# Refining a Helical Minibinder Against an Aeromonas Uracil-DNA Glycosylase-Like Protein

The target is a uracil-DNA glycosylase-like domain-containing protein from Aeromonas. The sequence used here may be one domain of it.

Target sequence: MSAHYEKGSESKITIVLSCPGKKEKELNKPASGVTGEHLEYLLSKLREKYSHTDFQRGKITIANAWGKIEFKGKKGTGRSEPTLLEVLDQDNLNRLSNNIENTTDYIICCGKNAKASLLVLKYANKIDCNCKVIYIPHLSTRGLCRSIFEDIGGTAIKPQSSNGITKRLDVVADNINKDMK

The site is mostly helical and lies mainly in two stretches of the target, L84 to S97 and K112 to K126, with R146 nearby. It mixes nonpolar side chains with amides and positively charged groups. The binder has 64 residues and meets this surface with two helices.

Starting binder sequence: LKTYQEYLVEINRLTQEQFEGFRARTAGFGLSDGEFREASTDYLYDFLERAADETAARIRRLMQ

Folding the sequences together gives this model.
């Protein structure tokens, strides 16, 4: 069991997040906080609207670009993310490479730390040649709000709307579906 | 195997070099710690997009 890594029962799909936080530490399980709730919404949308039934927690692997716990507040590290330089450390990239090496179909990279790590590993020939790497924003509220400004129909998302995050996640799901083709 | 490890070492070295250059050029901009982290991450990612393939190819040639 691990805060940064959850091996799925199948080898088709891996989700690469940025790093584990407070909830992941508490539950010793990745994707356990707000980012985890957003991930579950995204997986459900991919299964239900787009019929990508392999996007099921338990089947997919969840990994993190950085393996160490980072969070602000009491008993935390004073930050929510590593630096990109830390992510690119040789020992860290070796760990991530081992976590993702068996993925056959799709790797979904969430945020720039995951994107950078997978870009480097791609040119190191650590990604299966038939595996497609798909890049999406960091799934935190902040990451989604800084990356996606319009709903699927092209209408601006109002800053304080109660369903603004859901609209952004719908766009992310649509983009993943398009990149899978 | 050894080529892969040398590639990772070189990527780390080049990225550190780019980071220090970016920090020096932006030292007078008055960026908060958060603003600097975000801007440097964007800068380093853009560097990697241009350079990672070329670096891998160079290391493979050197390690033949």
């Amino acid at each position: 069991m691990s805060a940064h890594y959850e091996k799925g029962s199948e080898s088709k799909i891996t989700i690469v997040l940025s790093c584990p936080g407070k909830k992941e530490k508490e539950l010793n399980k990745p994707a356990s906080g707000v980012t985890g709730e957003h991930l579950e919404y995204l997986l459900s949308k991919l299964r239900e609207k787009y019929s990508h039934t392999d996007f099921q927690r338990g089947k997919i692997t969840i990994a993190n670009a950085w393996g160490k716990i980072e969070f602000k507040g009491k008993k935390g590290t004073g930050r929510s993310e590593p630096t990109l330089l830390e992510v690119l450390d040789q020992d860290n990239l070796n760990r991530l490479s081992n976590n993702i090496e068996n993925t056959t179909d799709y790797i979904i990279c969430c945020g720039k730390n995951a994107k950078a790590s997978l870009l480097v590993l791609k040119y190191a020939n650590k990604i299966d040649c038939n595996c497609k790497v798909i890049y999406i924003p960091h799934l935190s509220t902040r990451g989604l709000c800084r990356s996606i400004f319009e709903d699927i129909g092209g209408t601006a998302i109002k800053p304080q709307s109660s369903n603004g995050i859901t609209k952004r996640l719908d766009v992310v799901a649509d983009n993943i579906n398009k990149d899978m083709k | 195997l050894k080529t892969y490890q040398e590639y990772l070492v070189e990527i780390n070295r080049l990225t550190q070099e780019q980071f220090e250059g970016f920090r020096a050029r932006t030292a007078g901009f008055g960026l908060s710690d958060g603003e600097f982290r975000e801007a440097s991450t964007d800068y380093l990612y853009d560097f990697l997009e241009r350079a990672a393939d070329e670096t891998a190819a160079r290391i493979r040639r050197l390690m033949q």

All outcomes are computational predictions based on modeled structures, and none has been measured in an experiment. Each candidate is made from the best design so far and compared with it. Below, residues numbered up to 64 belong to the binder, and higher numbers to the target.

## 1. F19→R

Binder F19, in helix 1, rests against target L85. With arginine in its place, the candidate ranks far worse, and the model cannot place the binder reliably. A charged side chain is probably a poor cover for the leucine. F19 stays.

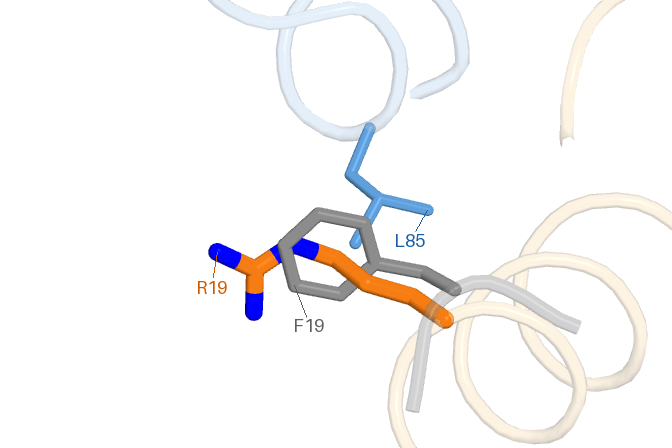
F19→R beside target L85, with the old side chain in gray, the new one in orange and the target's residues in blue. Each close-up shows one of several predicted models, with close polar atoms joined by dashes; only those that persist from model to model count as bonds in the text.

## 2. V9→L + T55→N

V9 in helix 1 only grazes target Q90, and T55 in helix 2 has no steady partner on the target. Together the replacements bring a predicted gain, and both are carried forward.

L9 still only grazes Q90, whereas N55 lies against target Y123 and hydrogen-bonds to its backbone. Elsewhere, binder E10 gains a hydrogen bond to Y123, Y4 reaches L121, and Y7 trades its contacts with V120 for one with N125. N12 loses its hydrogen bond to the L88 backbone. The new bonds around Y123 are a plausible source of the gain, although this pair does not separate the two replacements.

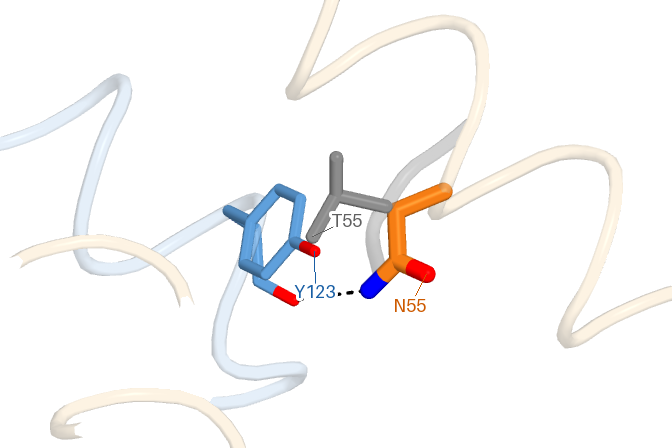
T55→N and target Y123, with the old binder laid onto the new pose.

## 3. N55→F + I59→Y

N55 holds the backbone of target Y123, while I59, a turn farther along helix 2, touches target N125. Making both aromatic produces a large predicted loss.

Neither ring finds a steady contact. Binder Y7 leaves Y123 and N125, and E10 loses its bond to Y123. Instead, Q5 bonds to target Q90 and N94, and L8 meets L93. The binder appears to shift away from Y123, though the blame cannot be divided between the replacements. Neither is kept.

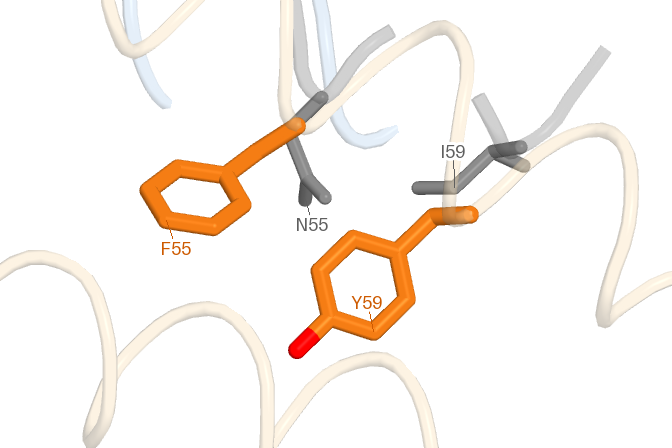
N55→F + I59→Y, with the old binder laid onto the new pose and no target residue near enough to draw.

## 4. L8→S + I11→R

On helix 1, L8 contacts target Q90, and I11 sits against V120 and Y123. This candidate is far less likely to bind, by the model, and has no dependable bound arrangement. Serine removes nonpolar surface, while arginine brings bulk and charge to a hydrophobic patch. Either could be responsible, and both are dropped.

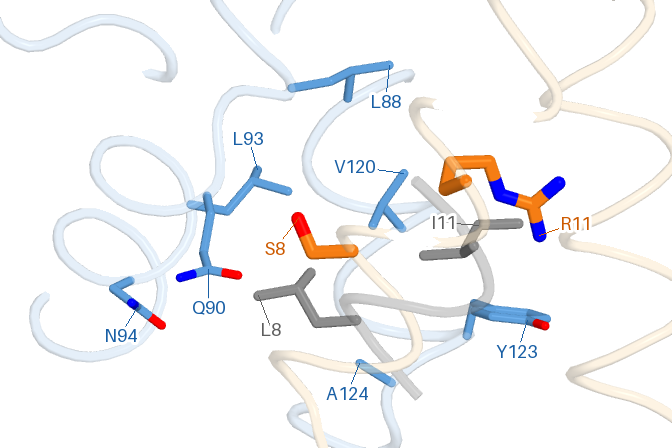
L8→S + I11→R among target L88, Q90, L93, N94, V120, Y123 and A124.

## 5. T15→P

T15 makes only glancing contact with target L85 and L88. Proline here ranks far worse, leaving the binder's position uncertain. Because proline lacks the backbone NH that a helix uses for hydrogen bonding, the likely cause is distortion of helix 1 more than the loss of so light a contact. T15 is retained.

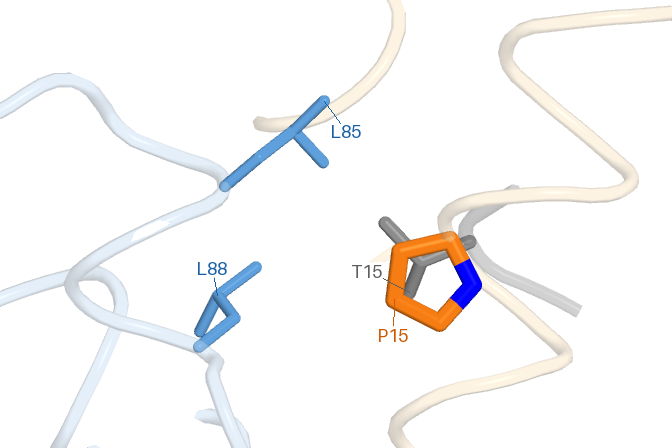
T15→P near target L85 and L88.

## 6. N55→D

This replacement alters only N55, the partner of the target's Y123 backbone. Aspartate has nearly the same shape, and the result is a large predicted loss.

D55 makes no steady contact. The E10 bond to Y123 disappears, as do the contacts of Y4 with L121 and Y7 with N125, while Q5 and L8 gain the same partners as in candidate 3. Asparagine's side chain can donate a hydrogen bond to a backbone carbonyl and charged aspartate's cannot, which may explain the difference. N55 stays.

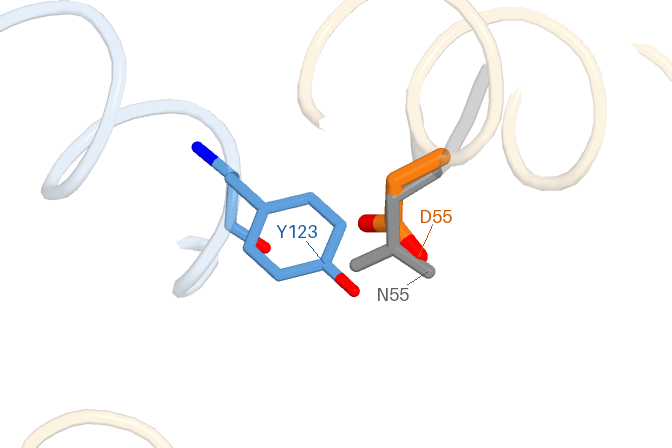
N55→D beside target Y123.

## 7. Y7→I

The ring of Y7, in helix 1, lies across target Y123, A124 and N125. Isoleucine makes the design far less likely to bind, by the model, and no trustworthy complex emerges. The shorter, branched side chain presumably cannot cover the end of the target helix as a broad ring does. Y7 is kept.

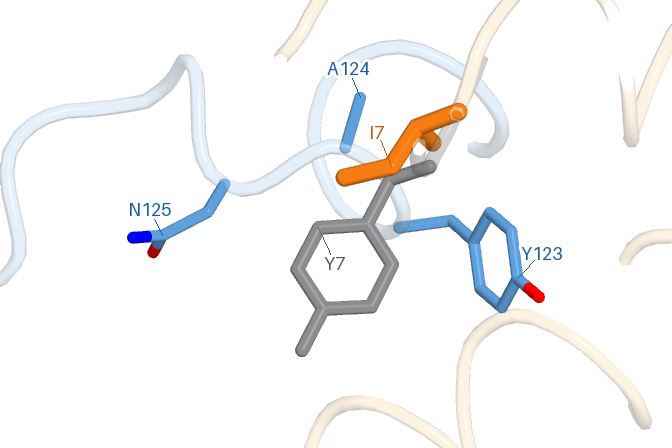
Y7→I with target Y123, A124 and N125.

## 8. N55→I

Here N55, which both touches and hydrogen-bonds to target Y123, gives way to a nonpolar residue of similar size. The candidate ranks far worse.

I55 has no lasting contact, E10 leaves Y123, and Y7 leaves N125. Once more, new contacts at Q5 and L8 fail to compensate. Threonine, phenylalanine, aspartate and isoleucine all miss Y123 from this position, suggesting that it takes both the reach and the hydrogen-bond donor of asparagine. N55 remains.

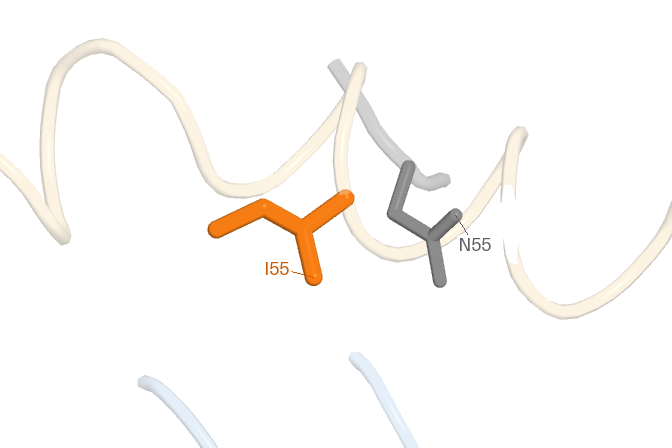
N55→I, with the old binder superimposed on the new pose and no target residue within drawing range.

## 9. A52→M

The small A52 side chain in helix 2 fits against target L119 and K122. Enlarging it to methionine causes a large predicted loss.

M52 touches L119 and Y123, and binder Q5, N12 and T15 pick up contacts with Q90 or L88. However, the links from Y4 to L121, Y7 to N125 and E10 to Y123 are lost. The longer side chain may act as a wedge that tilts the binder. Alanine stays.

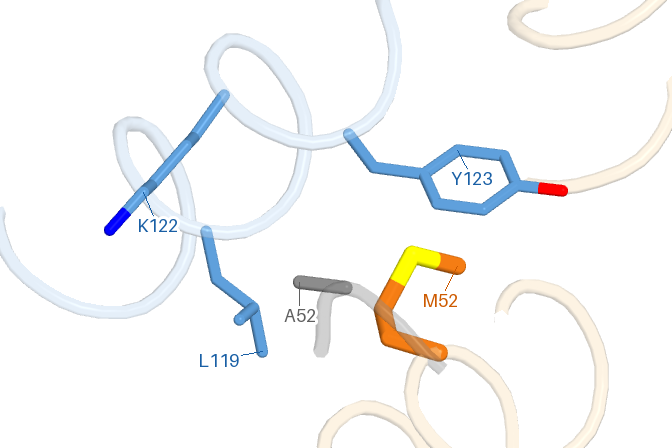
A52→M among target L119, K122 and Y123.

## 10. Y4→Q + L48→F

Y4 in helix 1 hydrogen-bonds to target N94 and touches L121, A124 and K126. L48 in helix 2 sits against A116, L119 and V120. The double replacement ranks far worse.

Q4 bonds to K126 and the N125 backbone but gives up N94, L121 and A124. F48 keeps the leucine's partners and adds L84 and L88. Nearby, L8 gains A124 and Y7 loses N125. Removal of the tyrosine ring, crowding by phenylalanine, or both could outweigh the added contacts. Neither replacement goes forward.

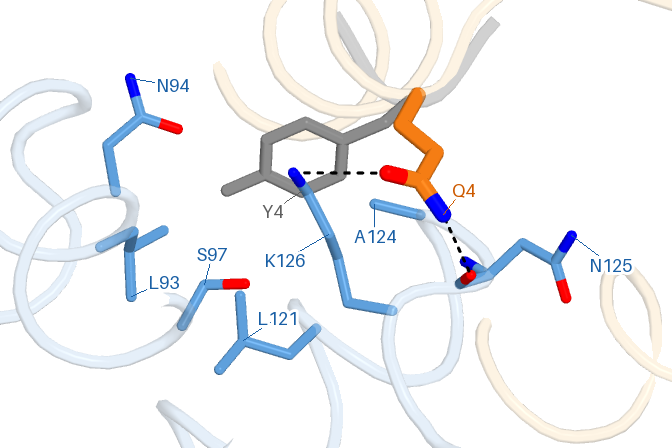
Y4→Q with target L93, N94, S97, L121, A124, N125 and K126.

## 11. N12→L

In the best design so far, N12 of helix 1 only brushes target L88 and Q90. With leucine, the design is more likely to bind, by the model, and the replacement is adopted.

L12 nestles against L88, Q90 and L93, while binder L8 moves from Q90 to L93. A polar side chain that no longer holds its hydrogen bond to the target gives way to one that can bury two target leucines, the probable source of the gain.

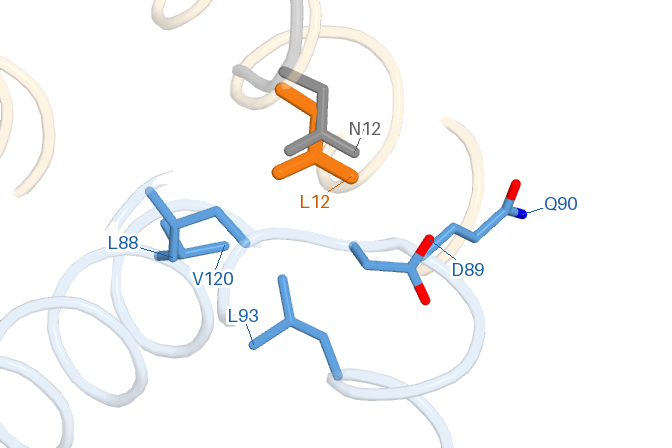
N12→L among target L88, D89, Q90, L93 and V120.

## 12. I59→T

I59 leans on N125 in a target loop. Threonine at this position ranks worse. T59 scarcely reaches N125, and binder A52 loses contact with L119. The smaller, more polar side chain may give this end of helix 2 less support, so I59 is retained.

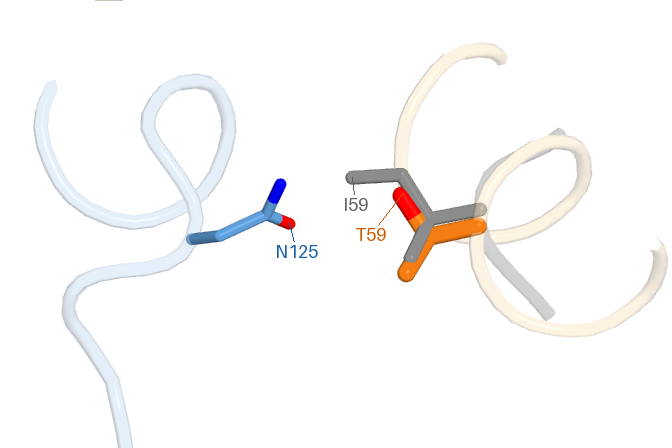
I59→T beside target N125.

## 13. L12→E

L12 contacts target L88, Q90 and L93. Exchanging it for glutamate gives a predicted loss. E12 keeps only a faint contact with Q90, which binder L8 now touches again. Both asparagine and glutamate rank below leucine, consistent with a patch that prefers nonpolar cover. L12 stays.

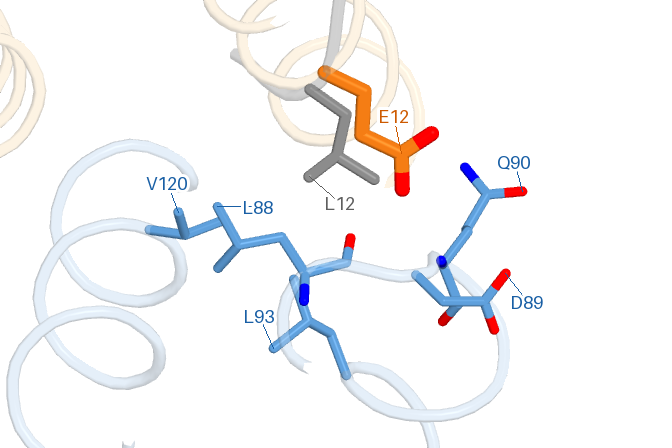
L12→E among target L88, D89, Q90, L93 and V120.

## 14. Y45→I

Y45 in helix 2 touches target L84, K112 and A116 and hydrogen-bonds to the backbone of K112 and N113. The isoleucine candidate ranks better and becomes the best design so far.

I45 lies against K112 and K115, without those hydrogen bonds. Elsewhere, binder E38 forms a salt bridge with R146, T41 meets K112, and A52 meets Y123. Removing the bulky ring may let helix 2 settle more evenly along the target, so that gains at other positions outweigh the local losses.

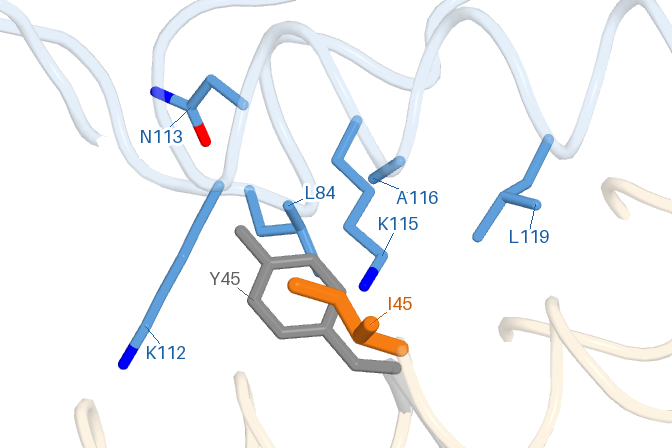
Y45→I with target L84, K112, N113, K115, A116 and L119.

## 15. E49→N

E49 in helix 2 rests on target K115 and L119 and forms a salt bridge with that lysine. Asparagine leaves the ranking about unchanged, although N49 loses the bridge and only skims L119. The charge pair may contribute little, as is common when water competes for both partners. E49 is kept.

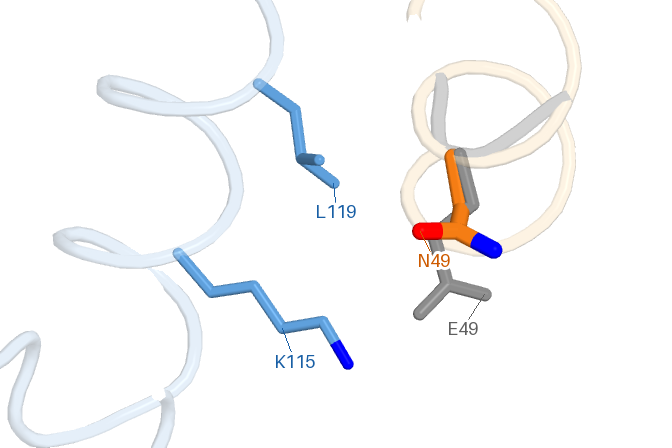
E49→N near target K115 and L119.

## 16. F19→W

Tryptophan replaces F19, whose partner is target L85. The candidate ranks about the same. W19 still covers L85, while binder L44 loses its contact with that leucine. Set beside the arginine result, this suggests that the position needs a nonpolar face but gains nothing from a larger ring. F19 remains.

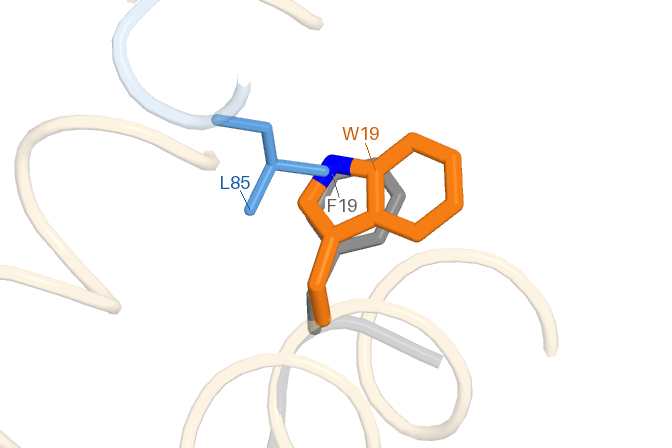
F19→W beside target L85.

## The resulting design

Candidate 14 is the best overall, carrying V9→L + N12→L + Y45→I + T55→N. It ranks far better than the start, and its interface is predicted with confidence.

Final binder sequence: LKTYQEYLLEILRLTQEQFEGFRARTAGFGLSDGEFREASTDYLIDFLERAADENAARIRRLMQ

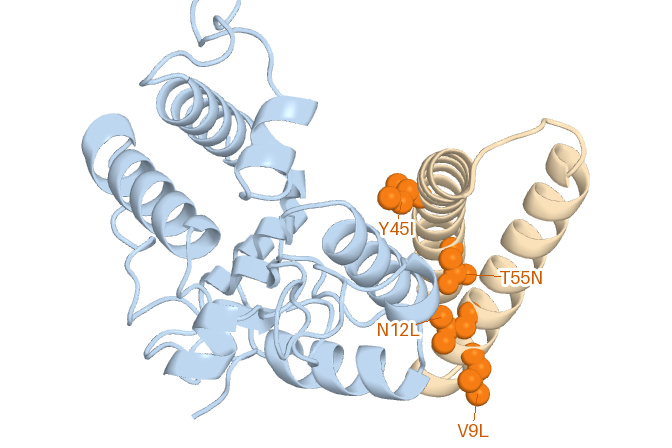
The whole final complex, with the target in pale blue, the binder in pale orange and side chains that differ from the start as orange spheres.

## What this target wants from a binder

Along helix 1, the predictions favor a largely nonpolar face: a broad ring at position 7 over target Y123 and A124, leucine at 12 against L88 and L93, and an aromatic residue at 19 over L85. Binder Y4, L8 and I11, along with L48 on helix 2, also line the interface and seem worth keeping, though they are tested only in pairs.

Around target Y123, the predictions favor asparagine at 55 bonding to the backbone, accompanied by a hydrogen bond from E10. Alanine is preferred to methionine at 52, and isoleucine to threonine at 59. Earlier in helix 2, isoleucine suits position 45 better than tyrosine. Acidic binder residues pair with target K112, K115, K122 and R146, although the bridge from E49 to K115 appears dispensable.

The predictions disfavor proline within helix 1, charge at 12 or 19 against the target's leucines, loss of the ring at 7, added bulk at 52, and every tested substitute for the amide at 55.